Scientist: The target is a putative pre-16S rRNA nuclease from Alphaproteobacteria: MHIRNINEINNLIGRGQRVLGLDLGTKTIGLALSDVERIVATPYKSLSRKKFSLNAKELKVITKSENVGALIIGLPMNMDGSFGPAAQSIKDYSKKLAHEDFALISLWDERLSTVAVEKIMIQADLSRKRRSQIVDKLAATFILQGALDLMSTNNI

The starting nanobody, numbered sequentially along its chain, is: QVQLQESGGGLVQAGGSLRLSCAASGSILIFFPNGWYRQAPGKEREFVATINILGGTYYADSVKGRFTISRDNAKNTVYLQMNSLKPEDTAVYYCAVFGVGGNRLSGGPPYWGQGTQVTVSS

A model of the two together, with the target as the first chain:
């Protein structure tokens, strides 16, 4: 199995299956979960980063219990489009997850939601410190919601 | 624990407009998707509108083009602008905040407001 394009996801997963968003950090994996209609993302939980096989097992359990058909993994590209070490590491991790074959895997370019996230933070009139705290807490939710919004426009 | 306070309901003639407000305690609204539901006498509570964490909006077919949901993150307040009101819009309107694993259409959000009455006379 290989990484899927985001445009393929709605056609490849079953009606009523949810989508899980992942923020792969160095110490934690942030998770967000969609509703059954794949319109709204909410925070779900945070996993401690462990050896790959253990985290993959945890993710497999979650996909079964929540009826998840696809994982959307955030890809932190540099604003100029270049790949840093973090983005390359996430691509490699995502390929290993795809080989586990328990859900479809797609990547979300985090730059596609950065403008919307910044607009929301400015509208909330938040300090830089508060903005950073919110971004850290909700990263997986922003990733998943951005992906869901794109997928929704493709389902016209 | 979470406190939601609706306001702006009232009596209005058909064709008129109302703007509902929902204020939340703390900064809860910018952390979670928000929505409006309504319940007419003798009927089940039904979905009206939602605004997601990135500001995207979704509406029930019965209100599309007439109702607009918006959010003021600085005031921690969500609004429902209701135009071209019909007697069929008469209901108690509830503000909702979606929680962890919430389902906008089937599971309901874990947090509801007290409701505000909207009555549209013919």
């Amino acid at each position: 199995m290989h990484i899927r394009n985001i445009n393929e996801i709605n056609n490849l997963i079953g009606r009523g299956q949810r989508v899980l968003g992942l923020d792969l950090g160095t110490k934690t994996i942030g998770l967000a979960l969609s509703d059954v209609e794949r319109i709204v993302a909410t925070p779900y939980k945070s996993l401690s980063r462990k050896k790959f096989s253990l985290n993959a097992k945890e993710l497999k359990v979650i996909t079964k219990s929540e009826n998840v058909g696809a994982l959307i993994i955030g890809l932190p590209m540099n604003m100029d489009g270049s790949f840093g070490p973090a983005a390359q590491s996430i691509k490699d991790y995502s390929k290993k997850l795809a080989h586990e074959d328990f859900a479809l895997i797609s990547l979300w370019d985090e730059r596609l939601s950065t403008v919307a996230v910044e607009k929301i933070m400015i509208q909330a009139d938040l300090s830089r410190k508060r903005r950073s705290q919110i971004v850290d807490k909700l990263a997986a939710t922003f990733i998943l919601q951005g992906a869901l919004d794109l997928m929704s426009t493709n389902n016209i | 624990q979470v406190q939601l306070q609706e306001s702006g309901g009232g009596l209005v003639q058909a064709g008129g407009s109302l703007r509902l407000s929902c204020a939340a305690s703390g900064s809860i609204l910018i952390f979670f998707p928000n929505g409006w539901y309504r319940q007419a006498p003798g009927k089940e509570r039904e979905f009206v509108a939602t605004i997601n964490i990135l500001g995207g909006t979704y509406y029930a077919d019965s209100v599309k083009g007439r109702f607009t949901i918006s959010r003021d993150n600085a005031k921690n307040t969500v609004y429902l602008q209701m135009n071209s009101l019909k007697p069929e819009d008469t209901a108690v309107y509830y503000c909702a905040v979606f929680g962890v694993g919430g389902n906008r259409l089937s599971g309901g959000p874990p947090y509801w407001g007290q409701g505000t009455q909207v009555t549209v006379s013919s």

All structures and binding effects here come from prediction, not measurement.

What does L54I do in the nanobody's CDR2?

Colleague: Predicted affinity decreases sharply. L54 rests against the target's I120, F142 and Q145, and with isoleucine no reliable pose emerges. Both residues are hydrophobic, so side-chain shape may matter here. The starting design remains the template for the next mutation.

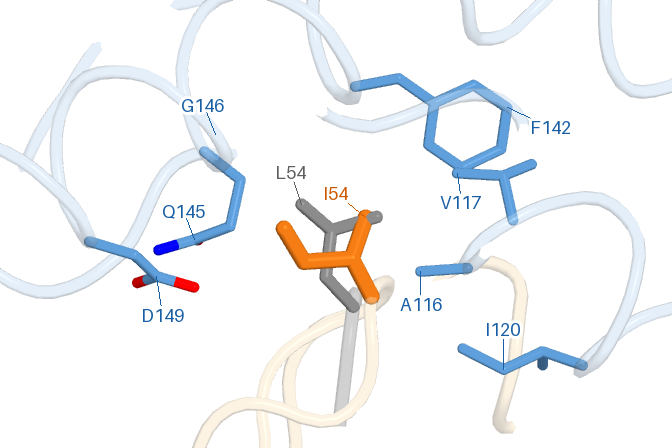
L54I near target I120, F142 and Q145, with the old side chain gray, the new one orange and target residues blue. Only one of the repeated predictions is pictured each time, with dashes for its possible hydrogen bonds; the text goes by what most predictions agree on, which may be fewer bonds.

Scientist: What about S27Y in CDR1?

Colleague: Predicted affinity is essentially unchanged. Neither serine nor tyrosine makes a lasting contact. The pose shifts and the binder's F31 reaches target M121, without a net benefit, so S27 stays.

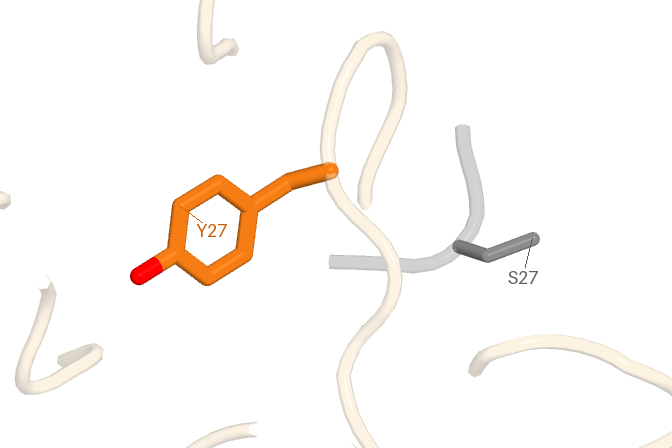
S27Y, with the old binder laid onto the new pose and no target residue close enough to draw.

Scientist: And F32W+P33R, also in CDR1?

Colleague: The pair is expected to hurt badly and is dropped. F32 lies against target P43, and P33 against V40 and T42, but the variant has no dependable pose. Extra bulk, a new charge or the loss of proline's rigidity could each be responsible.

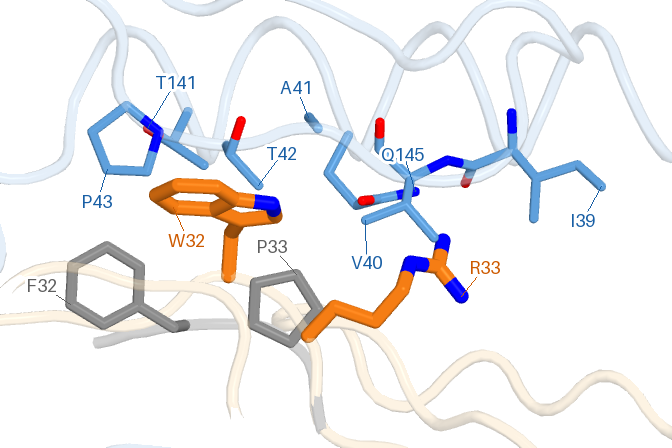
F32W+P33R laid onto the earlier pose, near target V40, T42 and P43.

Scientist: How does L54E fare?

Colleague: It comes out far behind in the prediction, with no convincing placement on the target. Glutamate would bring a negative charge beside the target's nonpolar I120 and F142, where shedding water is probably costly. The template keeps leucine.

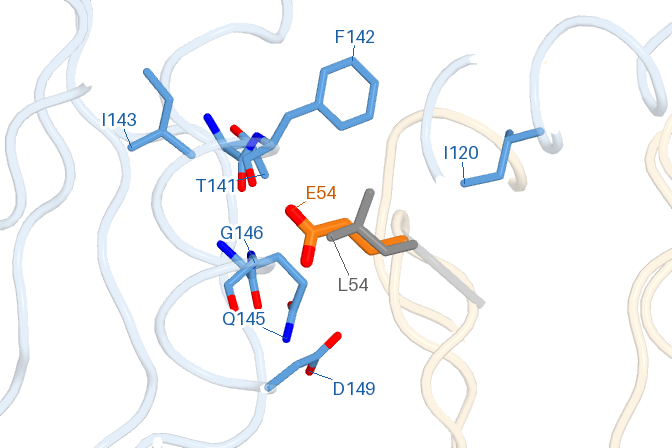
L54E laid onto the earlier pose, near target I120, F142, Q145 and D149.

Scientist: Suppose the step is F31V+L54T+G102Y.

Colleague: Predicted affinity decreases, so the template stands. V31 keeps phenylalanine's contacts with target I134 and L138. T54 retains Q145 and hydrogen-bonds to D149, but loses I120 and F142. In CDR3, G102 skims target D35 and T42, and tyrosine skims only T42. Lost hydrophobic packing is a plausible cause, though the mutations cannot be separated.

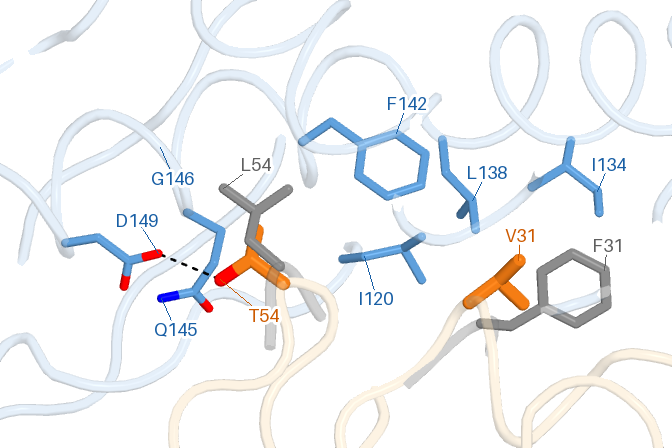
F31V and L54T near target I120, I134, L138, F142, Q145 and D149.

Scientist: What happens with N52A+I53R in CDR2?

Colleague: This falls far behind the template in the prediction and yields no trustworthy pose. N52 touches target Q145 and hydrogen-bonds to D149, while I53 sits against T141, F142 and Q145. Alanine cannot make that bond, and arginine may suit the partly nonpolar patch poorly.

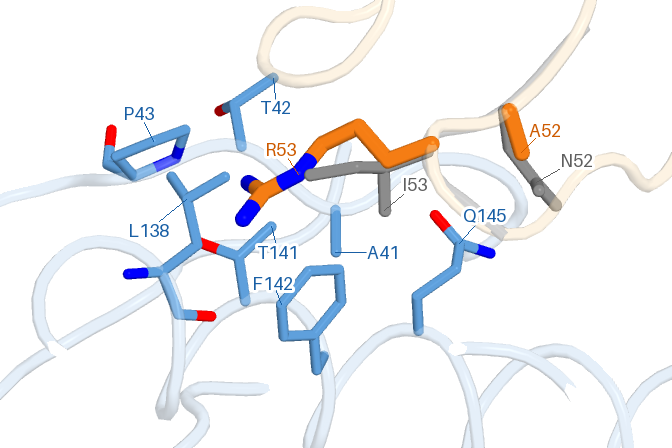
N52A+I53R laid onto the earlier pose, near target T141, F142 and Q145.

Scientist: And I53T alone?

Colleague: It is expected to hurt greatly, again leaving the pose uncertain. Threonine branches like isoleucine but is smaller and more polar. I infer that the surface around target T141 and F142 favors a substantial hydrophobic side chain. I53 stays.

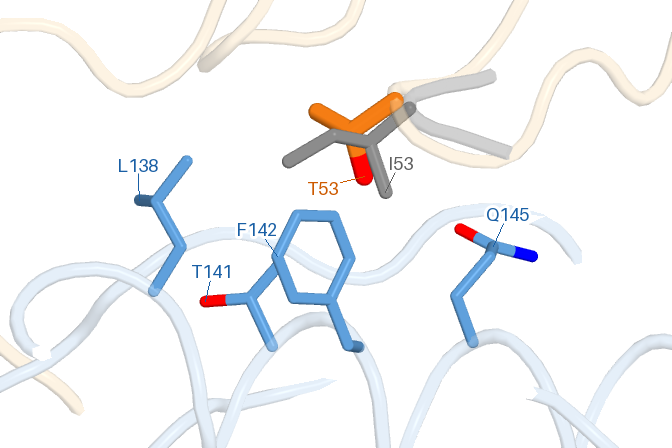
I53T laid onto the earlier pose, near target L138, T141, F142 and Q145.

Scientist: What about F32Y+V100P+P109A, spanning CDR1 and CDR3?

Colleague: The combination is expected to help and becomes the template. Y32 meets target P43 just as phenylalanine does. V100 lies against P43 and Y44, whereas proline only brushes T42 and P43. Position 109 has no stable contact with either residue. These contacts don't explain the gain, though the proline changes might favor a useful CDR3 shape.

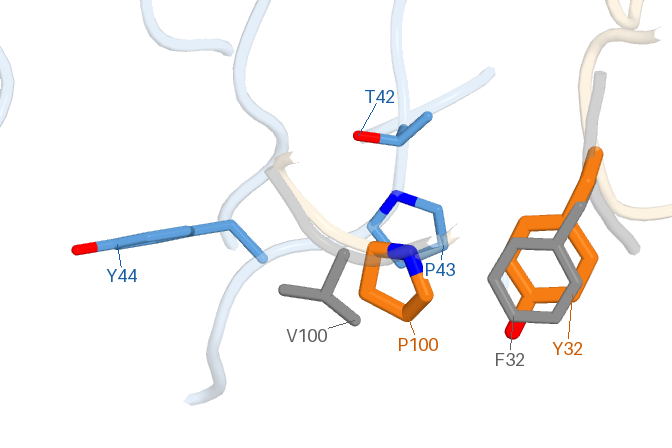
F32Y and V100P near target T42, P43 and Y44.

Scientist: On that template, what does R104V do in CDR3?

Colleague: Predicted affinity increases, and the mutation carries forward. R104 forms a salt bridge with target E37 in the starting design, but in this template it sits near the target's positively charged R18. Valine removes that likely repulsion and nestles against target I39 and V40. The binder's P100 also gains contact with Y44, while its N103 touches V36 and hydrogen-bonds to that residue's backbone.

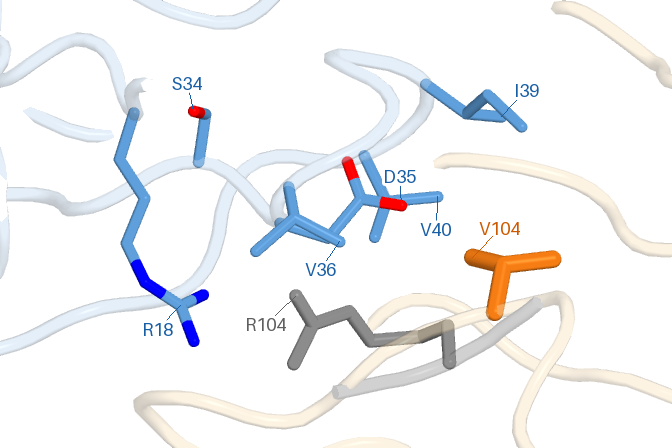
R104V near target R18, V36, I39 and V40.

Scientist: How about F98K, in the same loop?

Colleague: It comes out behind in the prediction, so F98 stays. Both side chains only graze target T42, and the binder's G101 even gains a backbone hydrogen bond to R18. The contacts leave the loss unexplained; perhaps the ring supports the loop itself.

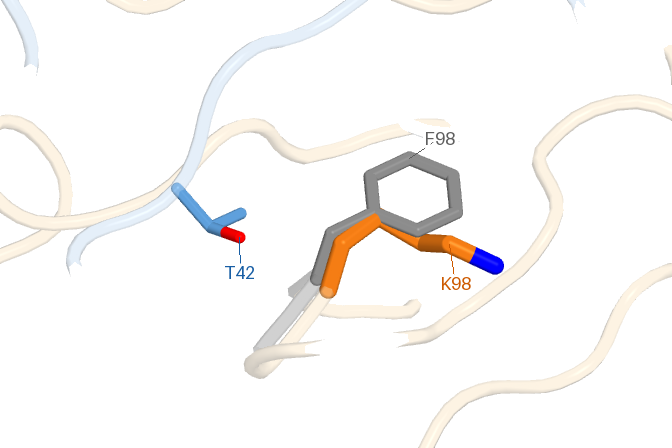
F98K beside target T42.

Scientist: What does N52T change?

Colleague: Predicted affinity stays about level. Threonine keeps the contact with target Q145 but loses the hydrogen bond to D149, suggesting that this bond contributes little. The template retains N52.

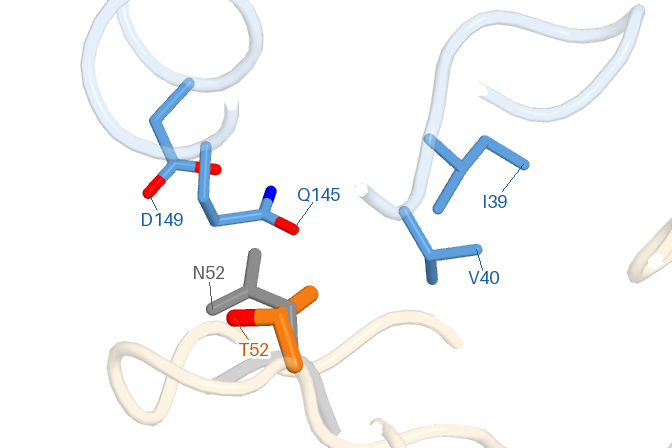
N52T near target I39, V40, Q145 and D149.

Scientist: And L54F+N103G?

Colleague: This comes out ahead in the prediction and becomes the template. Leucine here touches target F142 and Q145, while phenylalanine also reaches I120 and T141. N103 hydrogen-bonds to target R18 and the V36 backbone, whereas glycine just skims D35, V36 and E37.

Elsewhere, the binder's I30 gains target Q123, and F31 gains A124 and L126. N52 loses its bond to D149, and I53 leaves T141 and F142. The ring may cover the helical surface better and glycine may let CDR3 settle, but neither can be credited alone.

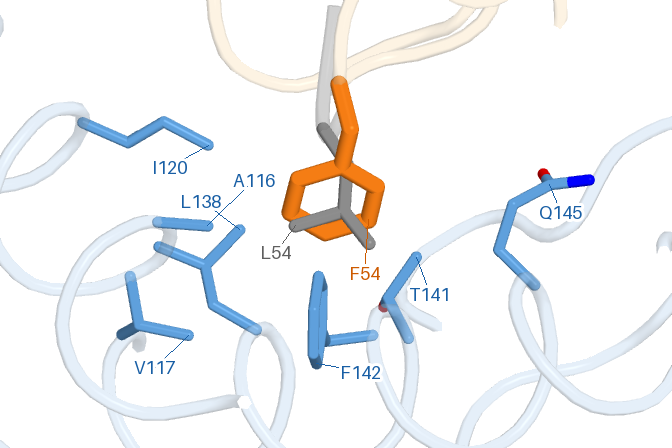
L54F near target I120, T141, F142 and Q145.

Scientist: What comes of G101Y+G102S+L105E in CDR3?

Colleague: Predicted affinity drops steeply, and the template is unchanged. Y101 keeps the backbone hydrogen bond to target R18 and adds contact with E66. S102, however, loses glycine's backbone bonds to R18 and V36. E105 preserves leucine's contacts with target E37 and I39 but puts a negative charge beside E37, and the binder's S106 loses a hydrogen bond there. Broken bonds and repulsion could both contribute.

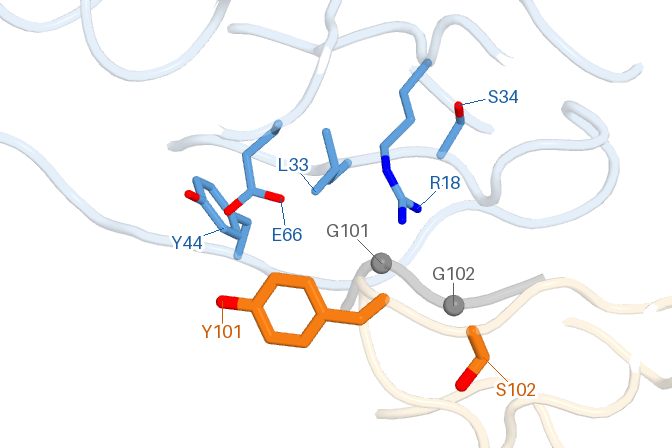
G101Y and G102S near target R18, S34, Y44 and E66.

Scientist: What about F31M+F54S+L105T?

Colleague: The set is expected to hurt and is not kept. The pose shifts. M31 holds target I134 and L138 and adds K137, but gives up I120, A124 and L126. S54 only grazes the patch that phenylalanine covers. T105 still touches target E37 but loses I39 and the backbone bond to E37. The binder's I53 regains T141 and F142, which apparently cannot offset the thinner hydrophobic packing.

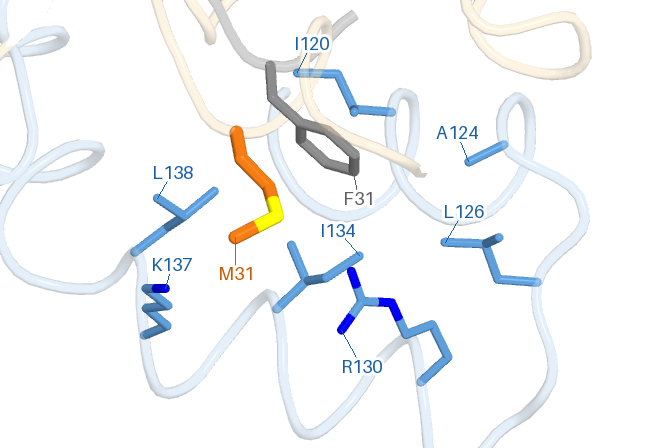
F31M near target I120, A124, L126, I134, K137 and L138.

Scientist: How does N34V+N52T+G99A compare?

Colleague: It lands far behind in the prediction, so the template holds. Position 34 in CDR1 makes no persistent contact either way, 52 still meets target Q145, and 99 still brushes T42. Elsewhere, contacts rearrange: the binder's I30 loses Q123, F31 loses A124, and I53 trades P43 for F142 and Q145. Since N52T alone is neutral on an earlier template, I suspect that N34V or G99A disturbs the loops.

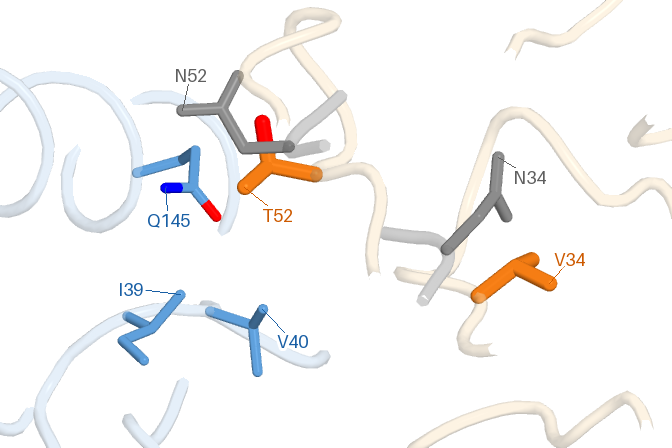
N34V and N52T, with target I39, V40 and Q145.

Scientist: And Y32M+G101F+G102W?

Colleague: Predicted affinity decreases greatly, and these are discarded. M32 keeps tyrosine's contact with target P43. F101 reaches target E66 and W102 reaches V40, but the glycines' backbone bonds to R18 and V36 disappear. Large rings may prevent the close approach those bonds need, although Y32M could share the blame.

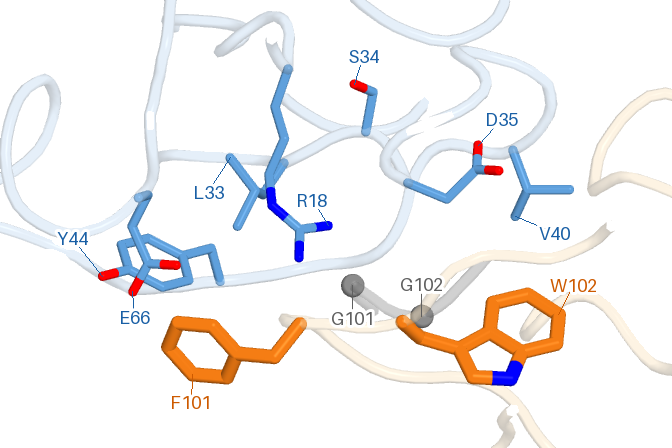
G101F and G102W near target R18, D35, V40 and E66.

Scientist: What does P33I+I53V+F54D do?

Colleague: It is expected to hurt severely, and no credible pose remains. In the template, P33 rests on target V40 and T42, I53 on P43, and F54 on I120, T141, F142 and Q145. Aspartate may suit that last patch as poorly as glutamate does, but losing proline or shortening I53 could also matter.

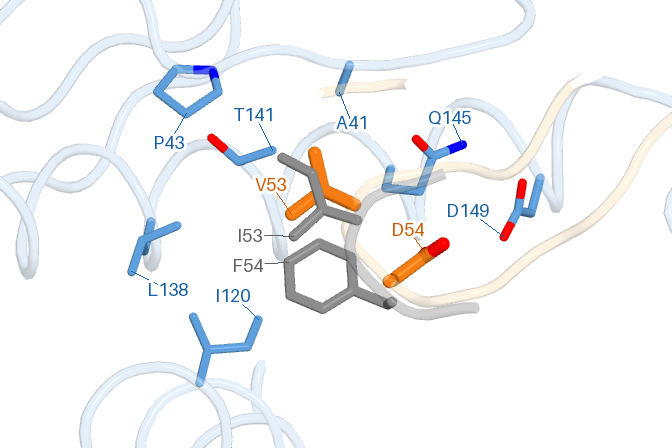
I53V and F54D laid onto the earlier pose, near target P43, I120, T141 and Q145.

Scientist: Which design is best overall?

Colleague: The one carrying F32Y+L54F+V100P+N103G+R104V+P109A. It comes out far ahead of the start in the prediction, with a confidently modelled interface. Its sequence is: QVQLQESGGGLVQAGGSLRLSCAASGSILIFYPNGWYRQAPGKEREFVATINIFGGTYYADSVKGRFTISRDNAKNTVYLQMNSLKPEDTAVYYCAVFGPGGGVLSGGAPYWGQGTQVTVSS

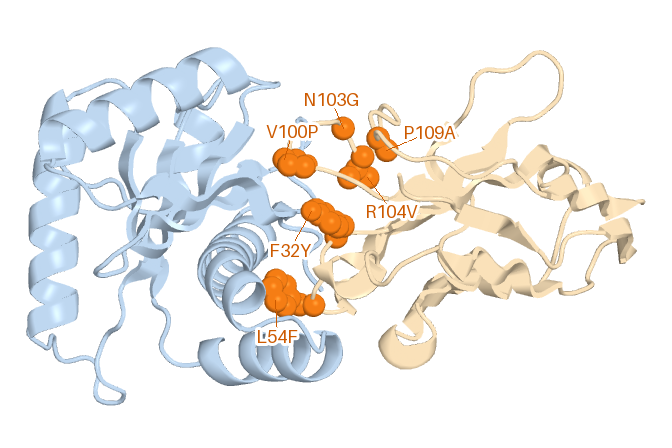
The final complex, with the target pale blue, the binder pale orange and side chains that differ from the start as orange spheres.

Scientist: So what does this target want from a binder?

Colleague: The predictions favor large hydrophobic side chains against its helices. The binder's F31 spans target I120, A124, L126, I134 and L138, with I30 alongside, while F54 covers I120, T141, F142 and Q145. Shape seems to count too, since isoleucine fares poorly at 54. An aromatic residue at 32 and isoleucine at 53 meet target P43, P33 meets V40 and T42, and P100 meets Y44.

Along the target's loop from D35 to V40, they favor nonpolar V104 and L105, plus hydrogen bonds from the CDR3 backbone and S106. Glycines at 101 and 102 allow backbone bonds to target R18 and V36. Positions 27 and 52 tolerate the substitutions tried alone.

They argue against acidic or small polar residues at 54, polar residues at 53, lysine at 98, and positive charge at 104 near target R18. With less certainty, because the mutations come in groups, they also disfavor replacing P33, N34, G99, G101 or G102, and placing an acid at 105 beside target E37.